The target was a STAS/SEC14 domain-containing protein from an unclassified Maricaulis.

Target sequence: MTYTVAYQSAHRSAELTHHEKVDLQEIHESRKELARVANANSTRGALINILDSEIVAAPVDIIDNVRGLIEELKPGCRLAFVAVPEAQEVISMVVTTVAHGHGAKVMGFADLDEARSWIRGASRPA

Starting nanobody, numbered sequentially along the chain: EVQLVESGGGLVQAGGSLRLSCVASGITLENDLLAWYRQPPGNERDWVATIFREKTWYADSVKGRFTVSRDNAKNTLYLQMNSLEPEDTATYYCWDYDHKIWGQGTLVTVSS

All structures, and every verdict on whether a swap strengthened, weakened or preserved binding, were computed rather than measured.

With Tyr97→Asp in the binder's CDR3, predicted binding was far better. The tyrosine had rested against target Val60, Ile63 and Asp64, with hydrogen bonds to Asp64 and Arg67. The aspartate instead formed a salt bridge with Arg67, and this charge pairing probably outweighed the lost ring contacts, although binder Lys100 now lay near the same positive arginine. Target His100 also traded its contact with binder Arg53 for a hydrogen bond with binder Asp98, and binder Phe52 moved from target Thr97 to Thr96. This mutant became the best design so far.

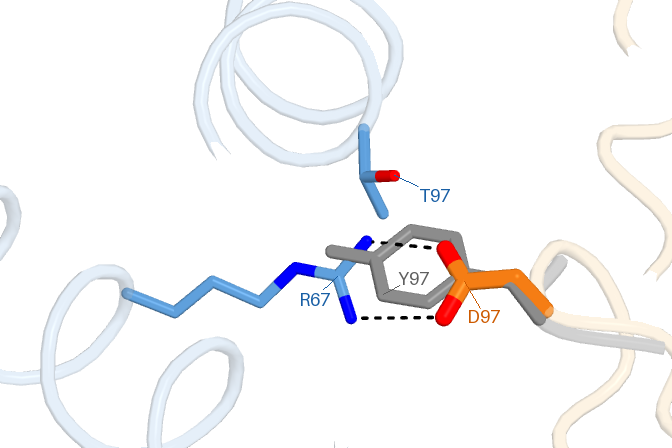
Tyr97→Asp in superimposed models with target Arg67 and Thr97, showing the old side chain in gray, the new one in orange and target residues in blue. Only one of the repeated predictions is pictured each time, with dashes for its possible hydrogen bonds; only those that persist from model to model count as bonds in the text.

Next came Asp98→Thr, also in CDR3. The predicted outcome was a large loss of affinity. Asp98 had been hydrogen-bonded to His100, in a loop of the target, and with threonine there the binder could not be placed reliably. A neutral, branched side chain may have been a poor substitute for the carboxylate as a partner for histidine.

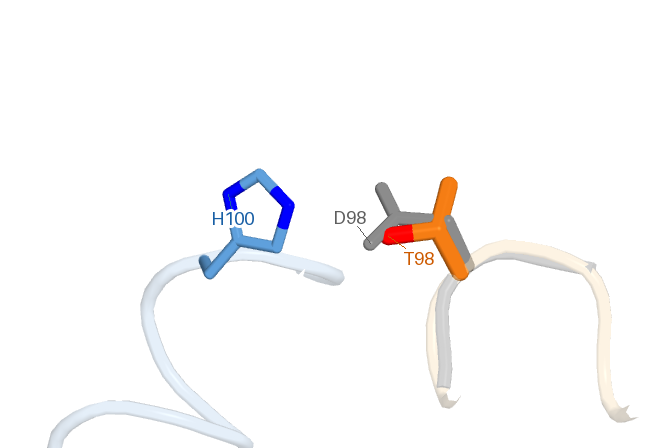
Asp98→Thr in superimposed models, beside target His100.

The bottom line on Asp97→Phe was much poorer predicted binding. The swap removed the charge that had paired with target Arg67, and no trustworthy model of the complex emerged. Phenylalanine restored a ring like the original tyrosine's, but could offer the arginine neither a salt bridge nor a hydroxyl. Asp97 stayed.

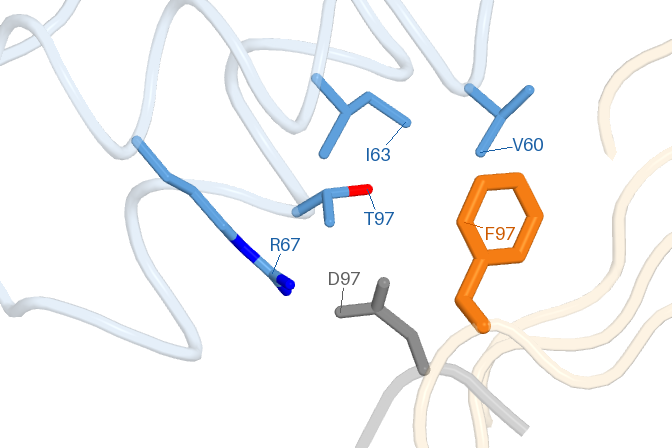
Asp97→Phe with target Val60, Ile63, Arg67 and Thr97.

Swapping in Asp98→Glu left the nanobody a weaker predicted binder. Glutamate kept the negative charge but lost the hydrogen bond to target His100 and found no lasting partner. New contacts elsewhere, from binder Phe52, Arg53 and Trp95 to target Thr97, His100 and Val60 respectively, did not compensate. Side-chain length therefore seemed to matter at position 98, and the aspartate was retained.

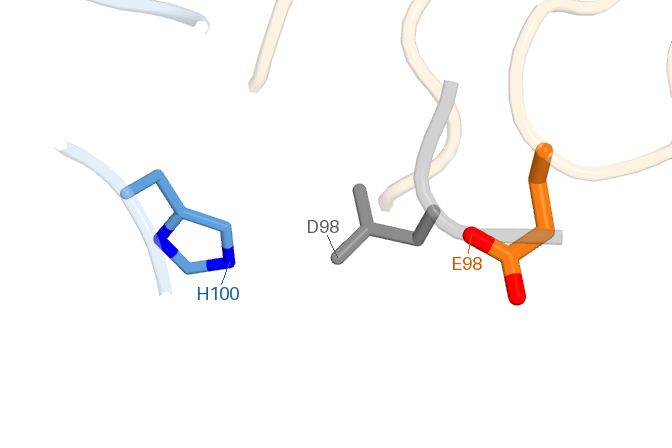
Asp98→Glu beside target His100.

When Asp97→Gly was made, binding was expected to be far poorer. Glycine left no side chain to reach target Arg67, and the binder's position became uncertain. This suggested that the earlier gain had depended on the aspartate itself, beyond any relief from removing a bulky tyrosine.

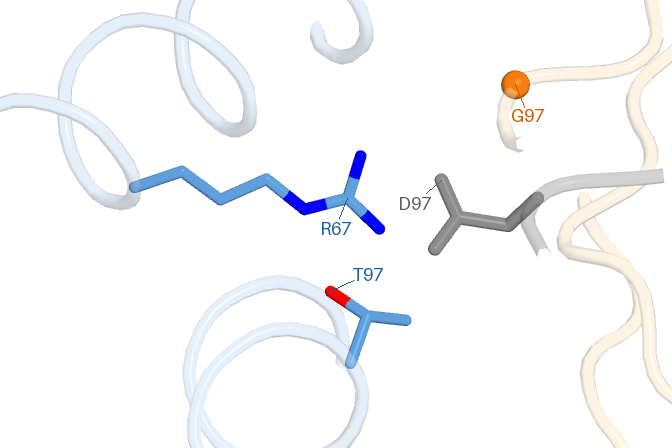
Asp97→Gly with target Arg67 and Thr97.

For Leu33→Trp, in CDR1, the predicted outcome was a steep loss of affinity. The leucine had lain against target Thr97. Tryptophan kept that contact, added a hydrogen bond to it and reached target Val60 and Met93, while binder Trp47 lost touch with target Val90. The contacts alone did not explain so large a drop, though the big ring may have crowded the interface. Leu33 was kept.

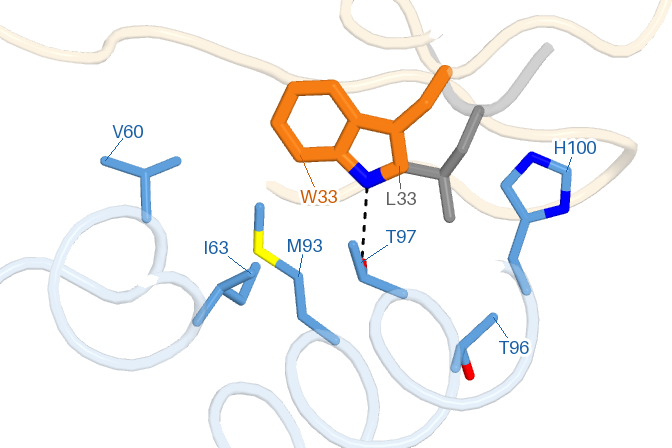
Leu33→Trp among target Val60, Ile63, Met93, Thr96, Thr97 and His100.

The verdict on Phe52→Leu, in CDR2, was improved predicted binding. Phenylalanine had covered target Thr96 and His100, whereas leucine touched only His100. Binder Leu33 and Asp98, however, now also pressed against that histidine. A smaller side chain that was still hydrophobic apparently let its neighbours close in around the target loop. The mutant, carrying Asp97 and Leu52, became the best design so far.

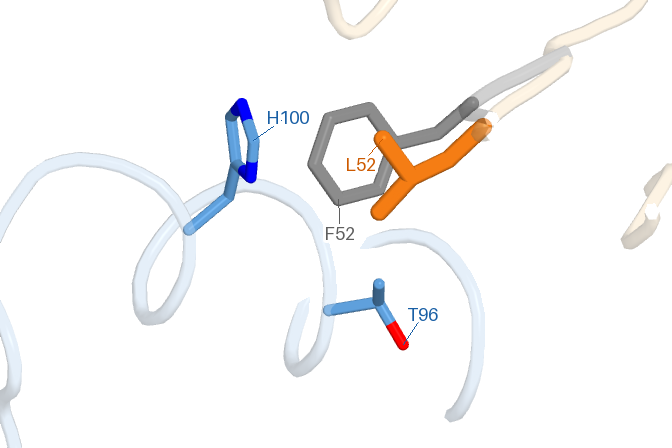
Phe52→Leu with target Thr96 and His100.

Swapping in Asp97→Gly again, now alongside Leu52, left a far weaker predicted binder. As before, the salt bridge to target Arg67 was removed and no dependable binding arrangement was found. The closer fit around target His100 evidently could not stand in for the aspartate.

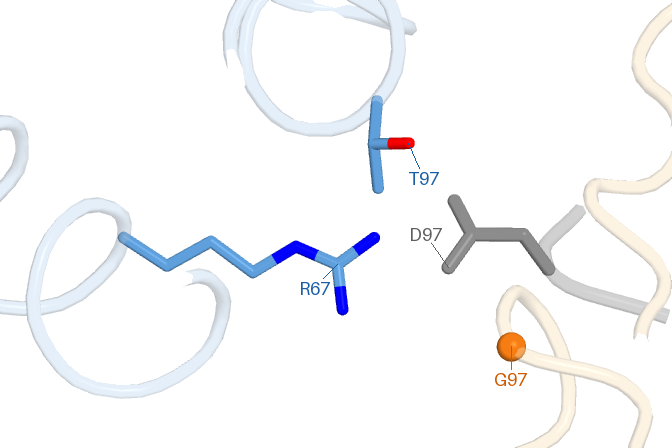
Asp97→Gly near target Arg67 and Thr97.

With Leu52→Ser, modelled binding was far poorer. Leucine had leaned on target His100, but serine made no persistent contact with the target, and binder Asp98 lost its packing against the histidine too. Shrinking position 52 thus helped only up to a point: a small polar side chain probably offered the histidine ring too little nonpolar surface.

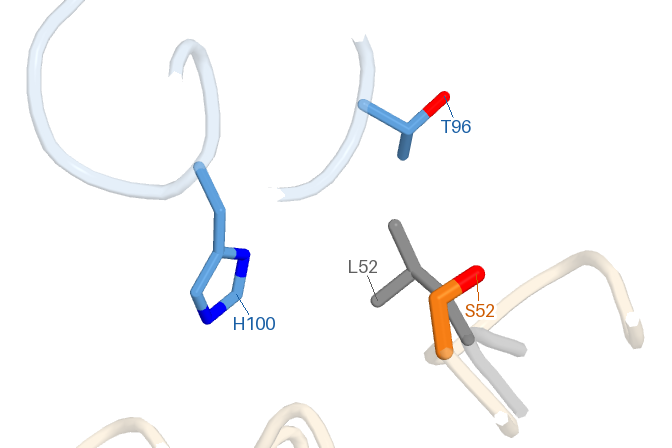
Leu52→Ser with target Thr96 and His100.

For Leu33→Phe, the prediction was a large loss of affinity. In the best design so far, Leu33 sat against target Thr97 and His100. The mutant gave no reliable complex, so its contacts could not be read. Together with the tryptophan result, it suggested that this CDR1 position had little room for an aromatic ring.

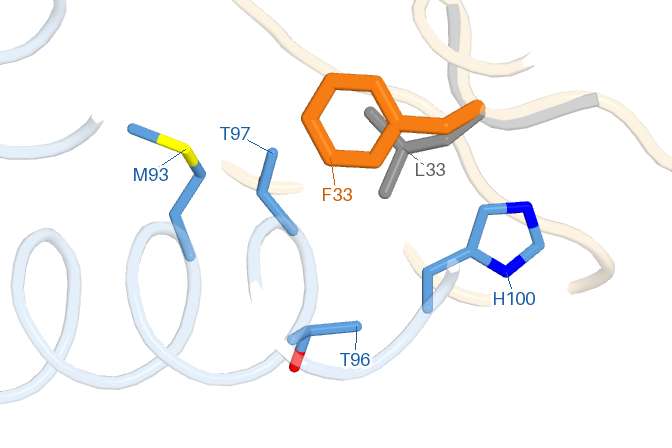
Leu33→Phe in superimposed models, with target Met93, Thr96, Thr97 and His100.

The bottom line on Thr50→Trp, in CDR2, was essentially unaffected predicted binding. Threonine had touched target Met93, and tryptophan extended to Val60 and Thr97 as well. Binder Trp47 gained contact with target Val60 as binder Tyr37 lost it. Binder Trp57 picked up target Thr97 but gave up its contact with Glu89 and its hydrogen bond to Ser92. The gains and losses appeared to cancel, and Thr50 stayed.

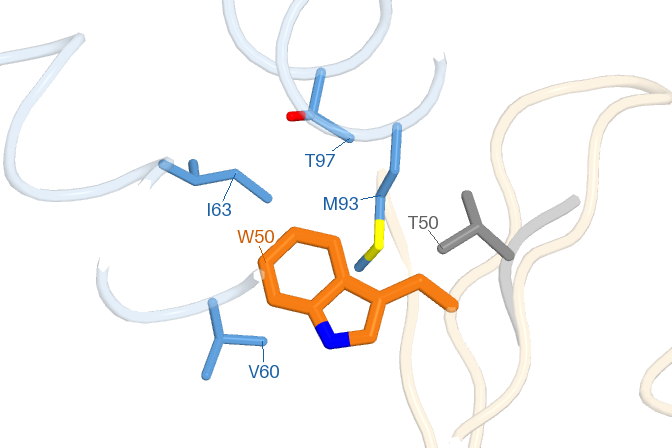
Thr50→Trp among target Val60, Ile63, Met93 and Thr97.

Swapping in Trp57→Lys, in CDR2, left the nanobody a far weaker predicted binder. The tryptophan had stretched along a target helix, over Glu89, Ser92, Met93 and Thr96, with a hydrogen bond to Ser92. Lysine might in principle have paired with Glu89, but the mutant could not be positioned with any certainty. A thin, flexible chain was probably no replacement for the broad indole ring.

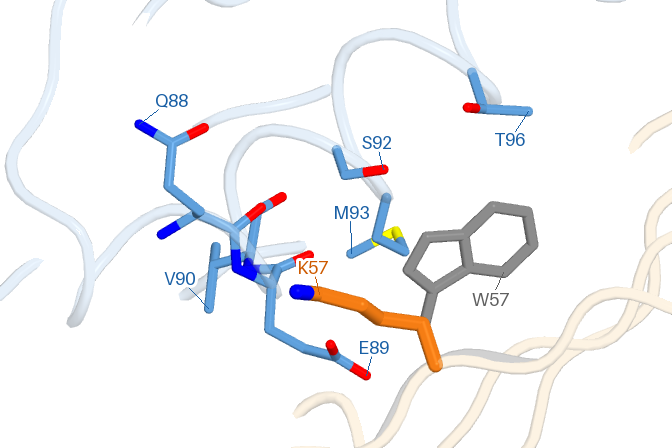
Trp57→Lys in superimposed models, with target Gln88, Glu89, Val90, Ser92, Met93 and Thr96.

When Trp57→Gln was made, expected binding was far poorer. Glutamine, like tryptophan, had a hydrogen-bond donor to offer target Ser92, yet no credible complex formed in the modelling. The value of Trp57 therefore seemed to lie largely in the flat surface it laid on the helix, and it was retained.

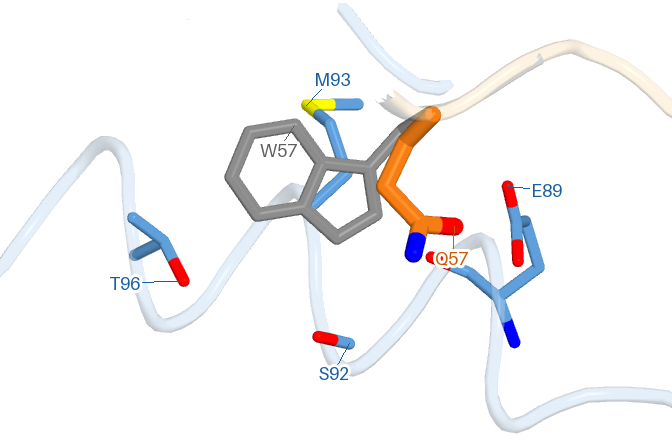
Trp57→Gln in superimposed models, with target Glu89, Ser92, Met93 and Thr96.

For Asp98→Asn, the predicted outcome was a large loss of affinity. The aspartate had both hydrogen-bonded to target His100 and nestled against it. Asparagine had nearly the same shape without the charge, and it left the binder's placement in doubt. Taken with the threonine and glutamate mutants, this implied that position 98 needed both a negative charge and a short reach.

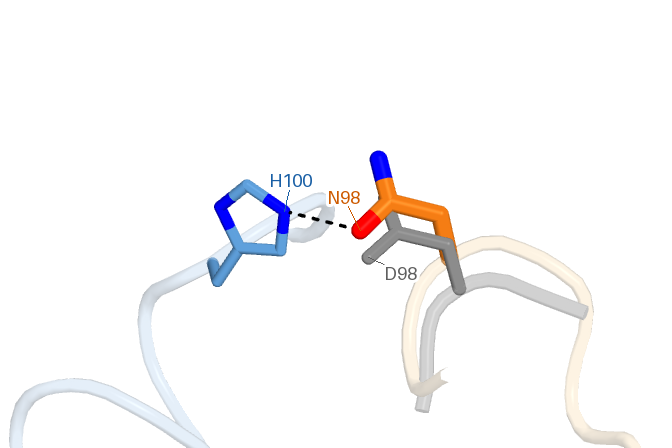
Asp98→Asn beside target His100.

The verdict on Asp32→Ser, in CDR1, was about the same predicted binding. Both side chains only grazed target His100, so the charge at this peripheral position probably contributed little. Binder Asp98 lost its packing against the histidine at no evident cost. The swap was not carried forward.

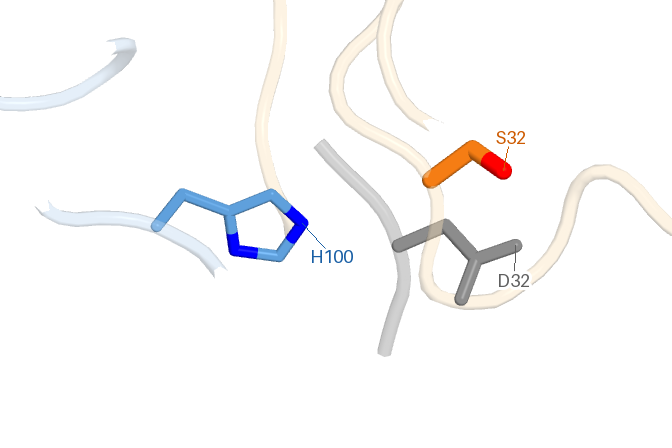
Asp32→Ser beside target His100.

Swapping in Leu33→Ala left the nanobody a stronger predicted binder. Alanine merely brushed target Thr97 and His100, where leucine had made full contact, and binder Asp98 lost its packing on His100 while keeping the hydrogen bond. In exchange, binder Asn31 gained a backbone hydrogen bond to His100, binder Tyr37 hydrogen-bonded to the backbone of target Val60, and binder Leu52 reached target Thr96. Less bulk at position 33 may have let the surfaces settle together, consistent with the poor showing of both aromatic swaps. This mutant became the best design so far.

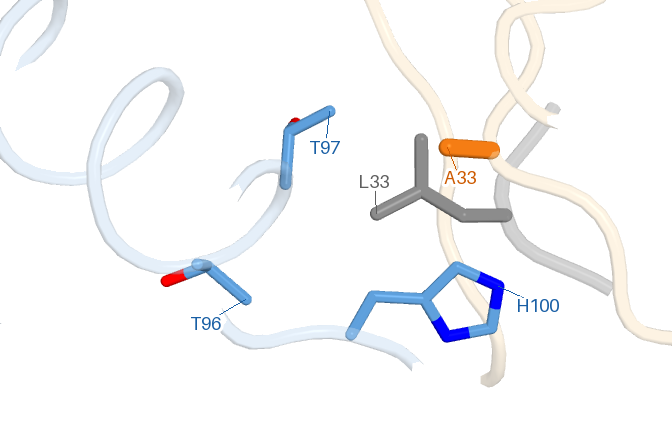
Leu33→Ala with target Thr96, Thr97 and His100.

With Leu52→Lys, computed binding was far poorer. Leucine had fitted against target Thr96 and His100, whereas lysine held no stable contact and the binder shifted on the target. The hydrogen bonds from binder Asn31 and Asp98 to His100 both disappeared. As with serine, a polar residue here seemed unable to support the contacts around the histidine.

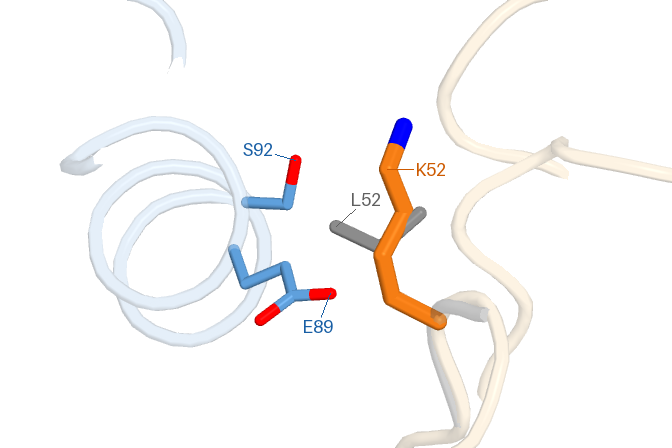
Leu52→Lys in superimposed models, with target Glu89 and Ser92.

For Tyr58→His, in CDR2, the predicted outcome was no appreciable change in affinity. Both residues hydrogen-bonded to target Glu89 through their backbone, which likely explained why the change of ring mattered so little. Tyr58 was kept.

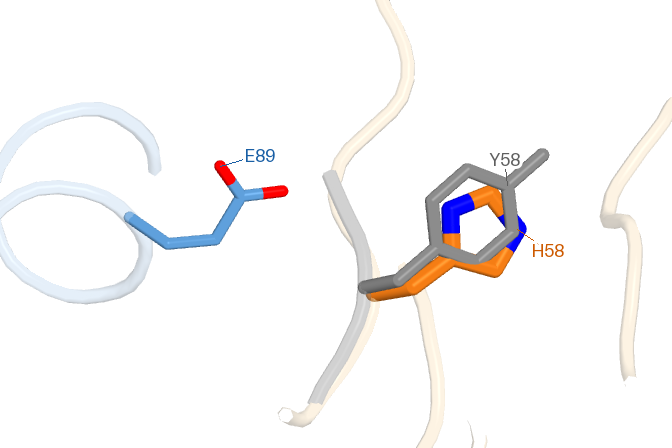
Tyr58→His beside target Glu89.

The best design overall combined Tyr97→Asp, Phe52→Leu and Leu33→Ala. It was predicted to bind far better than the starting nanobody, and its interface was modelled with confidence.

Final sequence: EVQLVESGGGLVQAGGSLRLSCVASGITLENDALAWYRQPPGNERDWVATILREKTWYADSVKGRFTVSRDNAKNTLYLQMNSLEPEDTATYYCWDDDHKIWGQGTLVTVSS

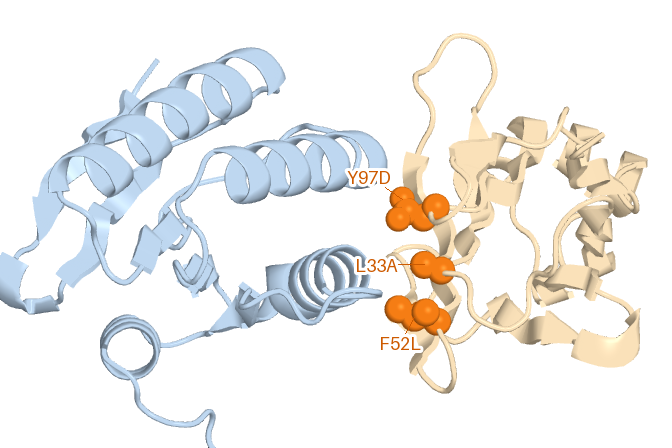
The whole final complex, with the target in pale blue, the binder in pale orange and the side chains that differ from the start as orange spheres.

Against this target, the predictions favored a pair of aspartates in the binder's CDR3, with Asp97 salt-bridged to target Arg67 and Asp98 hydrogen-bonded to target His100. In CDR2 they favored the broad ring of Trp57 along the helix from target Glu89 to Thr96, and a medium-sized hydrophobic residue, Leu52, against target Thr96 and His100. Binder position 33 did best when small, apparently making way for hydrogen bonds from binder Asn31 and Tyr37. Other binder aromatics, never swapped, completed the modelled interface: Tyr37, Trp95 and Trp102 on target Val60, and Trp47 on target Pro59, Val90 and Met93. Binder Lys63, also untested, paired with target Glu89.

The predictions disfavored aromatic bulk at binder position 33, polar or charged residues at 52, flexible polar replacements for Trp57, and loss of either CDR3 aspartate, even to close relatives such as glutamate or asparagine at 98. Positions 32, 50 and 58 each tolerated the swap tried there without benefit. Overall, the predicted gains came from smaller side chains with suitable chemistry, while the extra contacts made by larger ones brought no improvement.